Substitutions in a minibinder against the IS66 accessory protein TnpB

The target was the bacterial IS66 family insertion sequence element accessory protein TnpB.

Target sequence: MSFLPSKTRVFLCLAHTDMRKSFDKLAALVAEVMKCDPLSKDLFVFRNRAEDRMKILFWDRSGFCLYYKRLEKGRFSFPTVTSADGVEIDHAELLLILEGIELDGAKRARRFTLPKP

Starting binder sequence: GEERERERDRENMEYLRREIEDMREKAEEALRYLKGRVSKEDWRLVRRRYNDMIEQREFAERAGGSAIAFYVAFLLNKARFNAIMRYVRRYQ

In silico complex, binder last:
């Protein structure tokens, strides 16, 4: 595995997010709620209140990119944490979340407690 | 500086492109194995995952081909690939 992806951090926005928000409004959430730099080379993950839609926001050299995923069945399950703010997860944890949604929610998403930063 | 960062970015992008193609090839083999072995409903789900993998690769190429865009494509495709392979393991 290349070490460049290892420098990319992944942050979850724990507060549920209105999926109608545009690039600029999601970037504002990164800055104001998550206390992160939206122009960094990191991934920022959001989900809606129903937990059946997810967006991944990232800065790509010259602009924002946005991935959007809607589940036909099931829900996105984020880990349980003690902080009310955003939380950093590793790439394996992100993959587990993504893997759970590809199984149409028949599988329970894994729950885990993240270490303090 | 910037020139070295661009070269490293290009190298990482080429590595990720190869990994995505390897997964596509293995997924295609898995589809050939599963055809006729799974229910019609499961077959539709498996094919949809595979088609989504193809579309995700094309998105990364159209988005300017940066390493981070390919990395996001890789993660999404890995998840889809793993879902397909669960069917293979169930029918072995």

Nothing here was measured: all structures and outcomes are computed predictions.

The first design put Q56E in the binder's second helix and ranked level with the starting sequence, which remained the baseline. Glutamine and glutamate both lay against target Y67 and hydrogen bonded to it. The pose shifted, but the similarly shaped side chain kept the same role despite its charge.

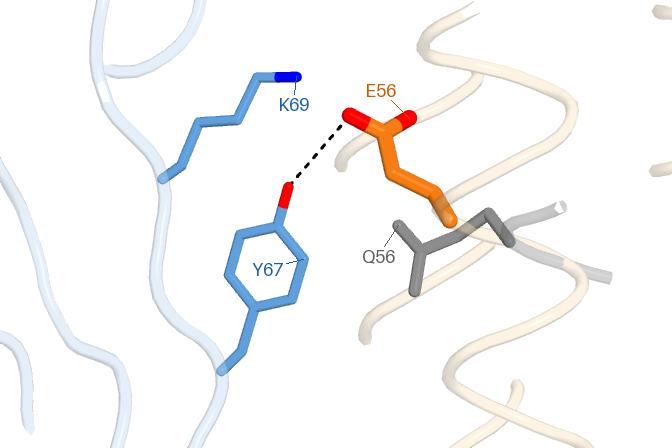
Binder Q56E near target Y67 and K69, with the old side chain gray, the new one orange and target residues blue. In every panel, a dashed line is a polar contact in that particular model; a bond that most other predictions lack is treated as absent in the text.

D9N, in the first helix, ranked lower and was dropped. Binder D9 had formed a salt bridge with target R61, which neutral asparagine cannot do. That loss may have mattered, but the complex was too uncertain to show what N9 did instead.

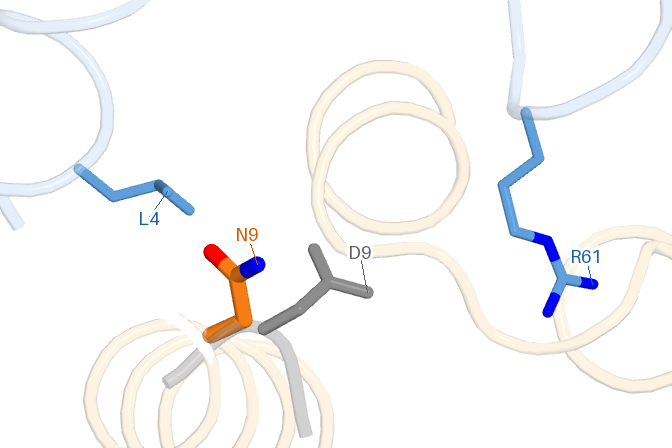
Binder D9N with target L4 and R61.

F70K and R80D went into the third helix together, and the design scored far above the baseline. Binder R80 had sat near target K69, positive against positive, whereas D80 formed a salt bridge with it. The pose shifted, bringing binder R44 into a salt bridge with target E72 and binder L45 against target E72 and K73. Neither residue at position 70 made steady contact. Turning repulsion into attraction is the likelier explanation, though neither substitution was tested alone. Both entered the new baseline.

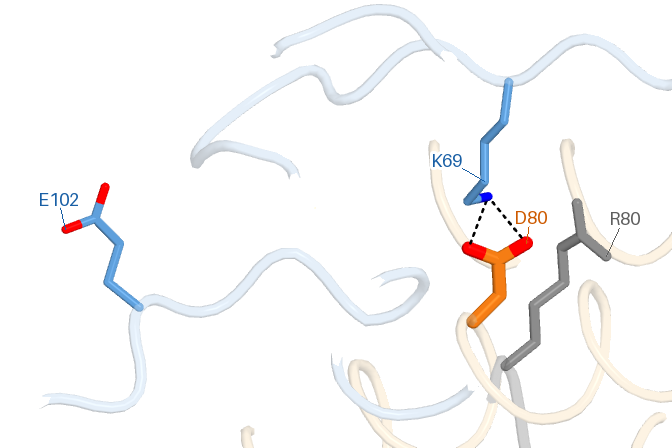
Binder R80D with target K69 and E102.

With Y15N in the first helix, the ranking was essentially unchanged. The tyrosine ring had rested on target F3, while the small, polar asparagine found no lasting partner. That aromatic contact appeared dispensable, but the baseline kept Y15.

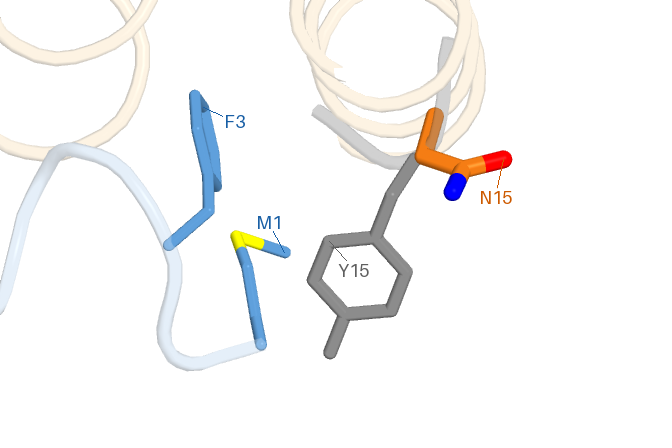
Binder Y15N with target M1 and F3.

L45I, in the second helix, ranked higher and was carried forward. Both residues nestled against target E72 and K73, whose carbon chains offer some nonpolar surface. Elsewhere, binder Y87 gained a hydrogen bond to target E102, and binder R86 left target I101. Isoleucine branches closer to the backbone and may have fitted better, but the unchanged local contacts don't establish why.

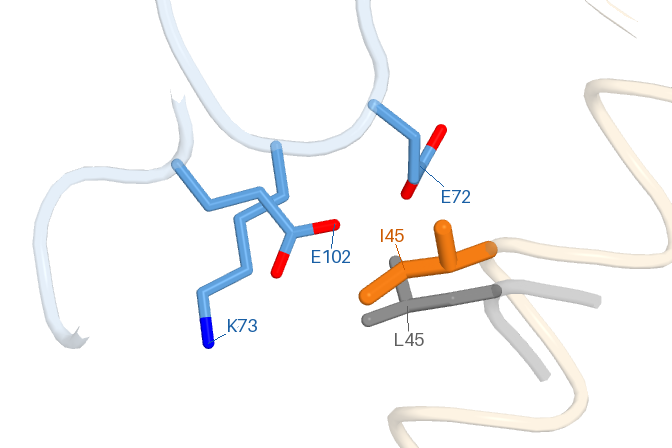
Binder L45I with target E72, K73 and E102.

One turn along that helix, R49I scored below the baseline. Binder R49 had hydrogen bonded to the backbone of target E99, despite lying near the positive target K69. Isoleucine cannot make that bond and had no steady contact, and binder D52 also lost its salt bridge to K69. Arginine's reach and polar tip seemed worth the nearby like charge, so it stayed.

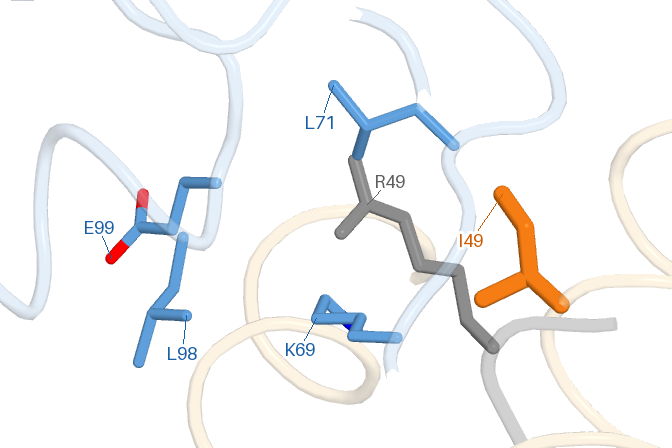
Binder R49I with target K69, L71, L98 and E99.

Pairing L75V with K78Y in the third helix left the design on a par with the baseline, and neither was kept. Binder L75 had only grazed target L94, L95 and L98, while valine settled against L94 and L95. Tyrosine at 78 leaned on L95 as lysine had. This leucine patch accommodated the pair without a net gain.

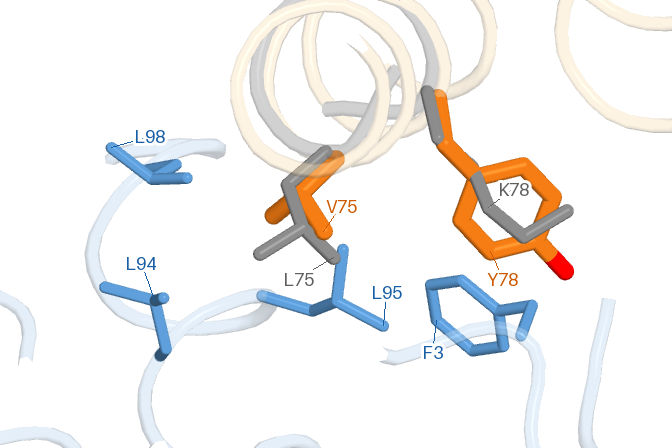
Binder L75V and K78Y with target F3, L94, L95 and L98.

F59Q, in the second helix, also ranked about the same and was not adopted. Phenylalanine had covered target F58, C65, L66 and Y67. Glutamine kept the Y67 contact and hydrogen bonded to the L66 backbone, while binder Q56 lost its hold on Y67. A polar bond to the target strand may have offset the lost nonpolar contact.

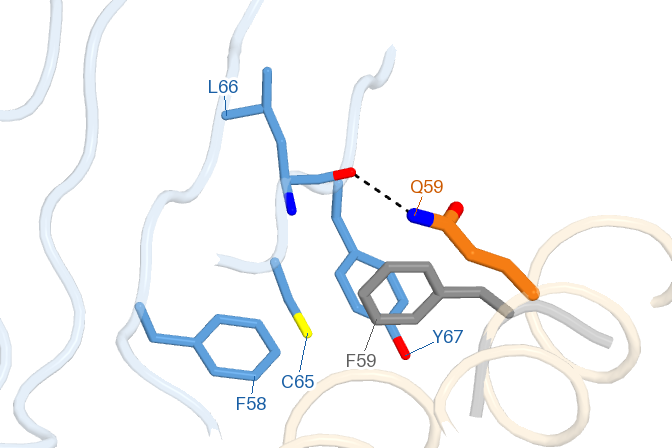
Binder F59Q with target F58, C65, L66 and Y67.

Combining R49A in the second helix with A79H in the third was expected to reduce affinity greatly. Alanine at 49 gave up the bond to the target E99 backbone. Binder A79 had fitted against target L98 and E99, whereas the larger histidine reached target K69 and hydrogen bonded to the L98 backbone. Binder R44 and I45 also came away from target E72. Either substitution could have contributed, and both were discarded.

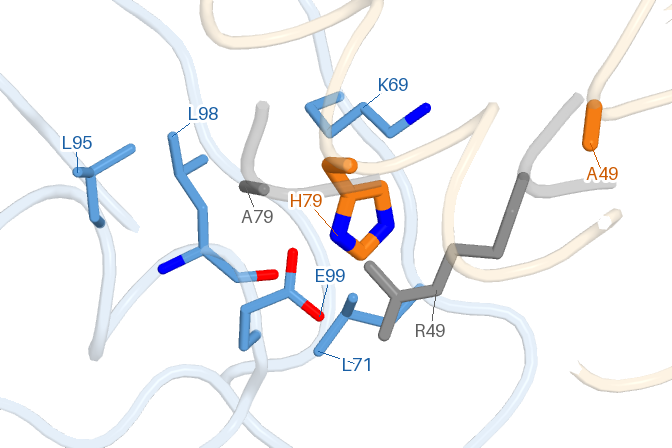
Binder R49A and A79H with target K69, L71, L95, L98 and E99.

A79E with D80I, neighbors in the third helix, ranked far lower and was set aside. No reliable arrangement of the complex emerged, so the new contacts are unknown. Plausibly, glutamate was ill suited to alanine's spot beside the nonpolar target L98 and acidic E99, while isoleucine could not replace aspartate's salt bridge to target K69.

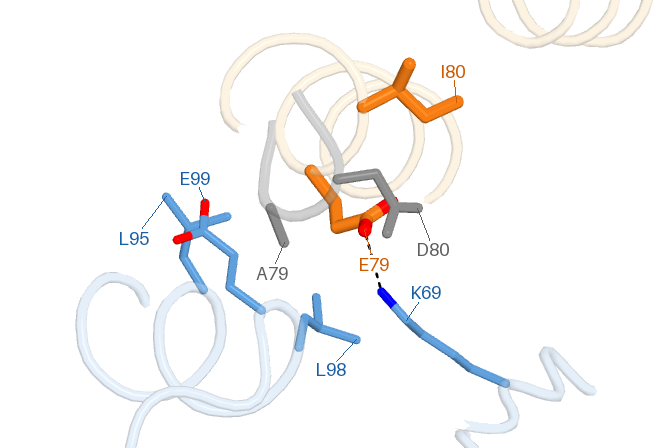
Binder A79E and D80I with target K69, L95, L98 and E99.

The next design carried R8F in the first helix and A79L in the third, and it scored far below the baseline. Binder R8 had had no regular partner, but phenylalanine touched target P5. Leucine at 79 reached target K69, L71 and F76 as well as L98, while binder R49 lost its bond to the E99 backbone. The added bulk may have pushed neighboring contacts apart, although R8F could share the blame. Neither was retained.

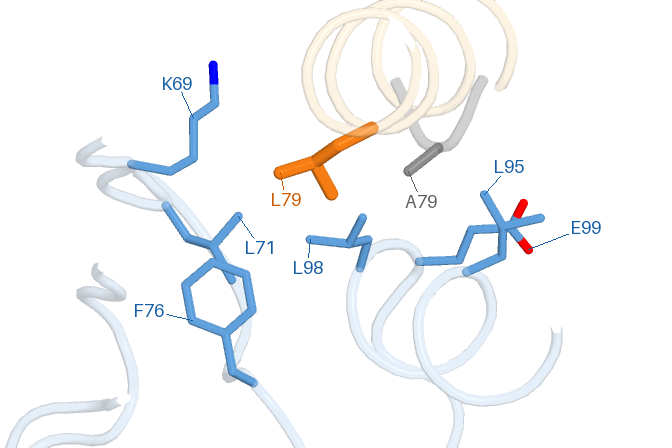
Binder A79L with target K69, L71, F76, L95, L98 and E99.

E41S and I45K, both in the second helix, ranked lower together and were dropped. Serine lost the salt bridge that binder E41 had made with target K73. Lysine at 45 still touched K73, but set a positive charge beside it and lost isoleucine's contact with target E72. Both changes probably made this surface less welcoming to K73.

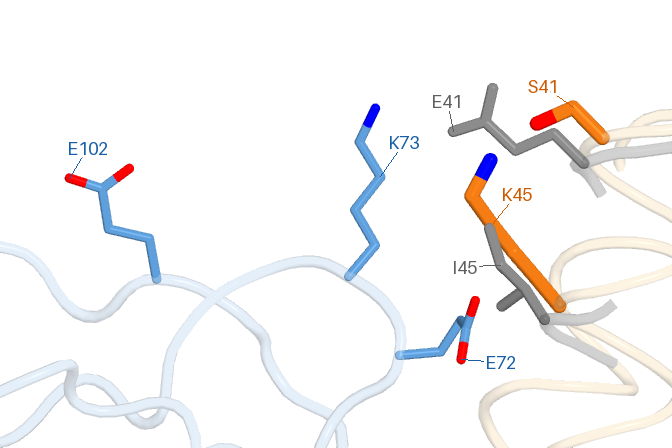
Binder E41S and I45K with target E72, K73 and E102.

For Y71F with A79M, both in the third helix, predicted affinity was much reduced. Without tyrosine's hydroxyl, binder F71 lost the hydrogen bond to target H91, though its ring lay among target L4, P5, L43 and H91. Methionine at 79 extended to target K69 and kept L98, but lost E99, as did binder R49. Crowding at 79 would fit the other designs that enlarged it, but the missing hydroxyl may also have counted. The baseline stood.

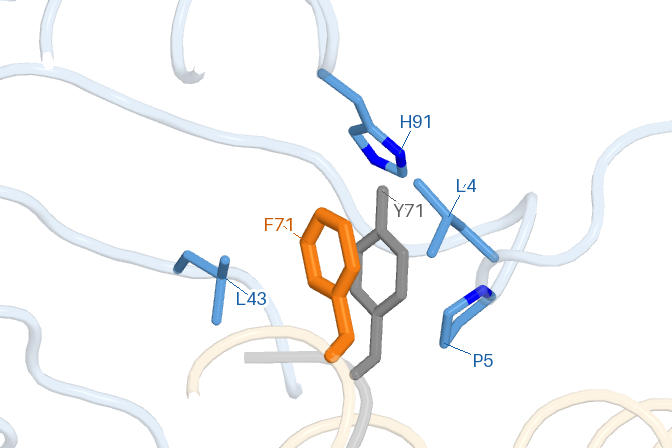
Binder Y71F with target L4, P5, L43 and H91.

Back in the first helix, R8E scored about even with the baseline and was not kept. Neither side chain engaged the target consistently, which probably explains why reversing the charge mattered so little.

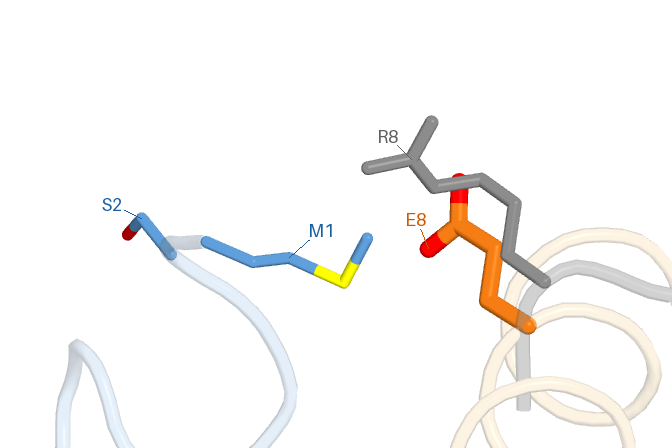
Binder R8E with target M1 and S2.

R90K, near the end of the third helix, made no real difference to the ranking, so arginine stayed. The substitution preserved the positive charge, and neither residue had a stable partner on the target.

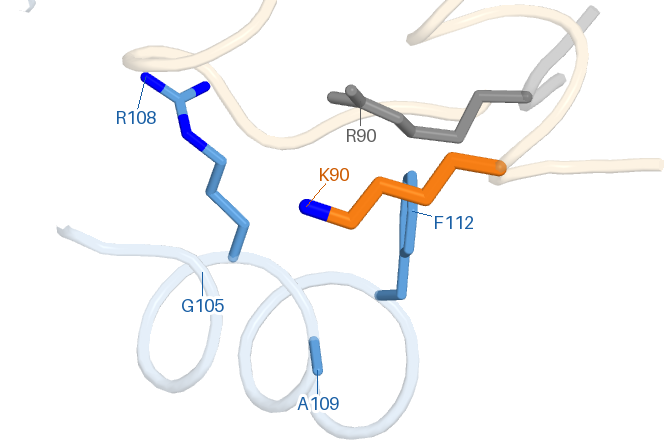
Binder R90K with target G105, R108, A109 and F112.

The design with V72F in the third helix ranked below the baseline. Valine had sat against target L43 and F58, and phenylalanine reached target I56 and Y67 as well. However, binder F59 lost target Y67 and binder A69 lost target F58. The ring seemed too large for this hydrophobic site, gaining contacts at its neighbors' expense, and valine was retained.

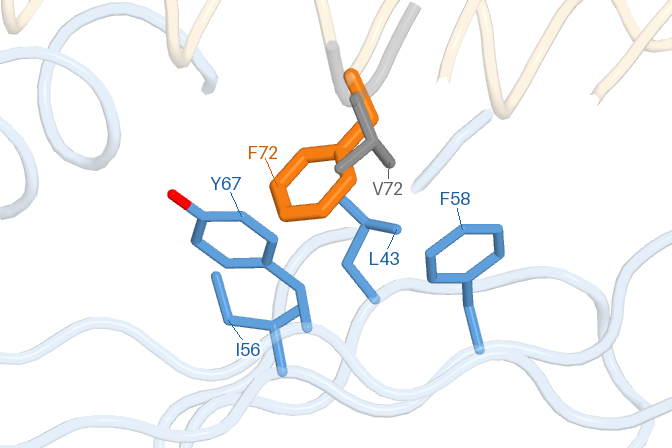
Binder V72F with target L43, I56, F58 and Y67.

R49E, in the second helix, was expected to reduce affinity sharply and was not adopted. An acid might seem a natural partner for target K69, but glutamate hardly reached it and lost arginine's bond to the target E99 backbone. Binder R44 and I45 also stopped resting against target E72. As with isoleucine and alanine here, losing that backbone bond was a plausible cause, perhaps worsened by adding a negative charge near binder D52 and D80.

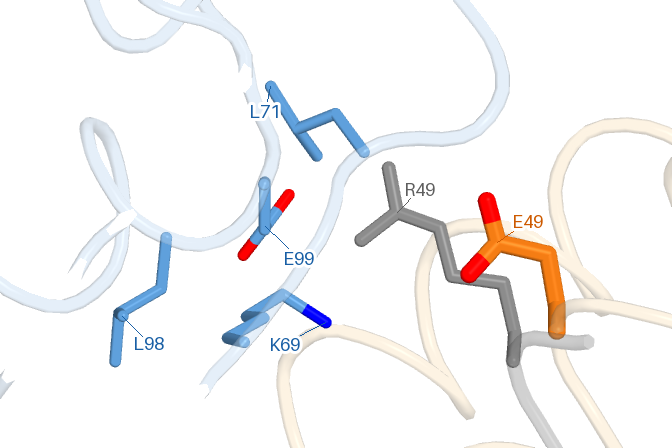
Binder R49E with target K69, L71, L98 and E99.

The best design overall carried L45I, F70K and R80D. It ranked far higher than the start, and its interface was predicted with confidence.

Final binder sequence: GEERERERDRENMEYLRREIEDMREKAEEALRYLKGRVSKEDWRIVRRRYNDMIEQREFAERAGGSAIAKYVAFLLNKADFNAIMRYVRRYQ

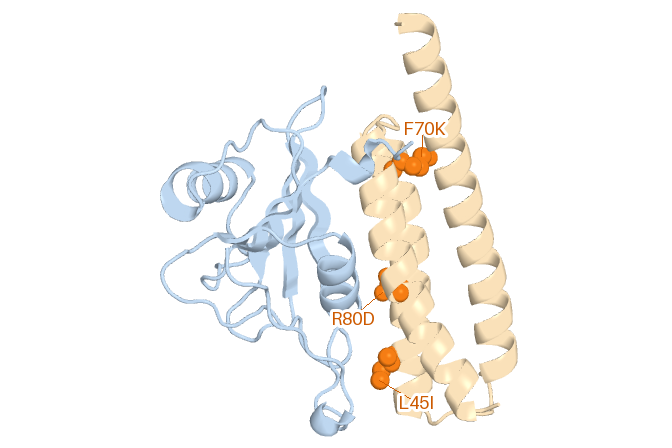
The whole final complex, with the target pale blue, the binder pale orange and side chains that differ from the start as orange spheres.

For this target, the predictions favor a snug hydrophobic center with matched charges around it. In the center, binder I68, A69 and V72 covered the patch around target L43 and F58, L76 met target Y67 and L98, and Y71 hydrogen bonded to target H91. Position 72 did better with valine than with a ring. Alanine looks safest at 79, since every design enlarging it ranked far lower, though always alongside another substitution.

Around that center, the predictions favor acids at binder 52 and 80 facing target K69, an acid at 41 facing target K73, arginines at 44 and 48 facing target E72, and isoleucine at 45. Position 49 preferred arginine, which reached the target E99 backbone, and aspartate at 9 outperformed asparagine in the starting design. Binder positions 8, 15, 56, 59, 75, 78 and 90 each tolerated a substitution. The things to avoid are extra bulk in the center, positive residues at 45 or 80 beside the target's lysines, and removing R49 merely because a like charge lies nearby.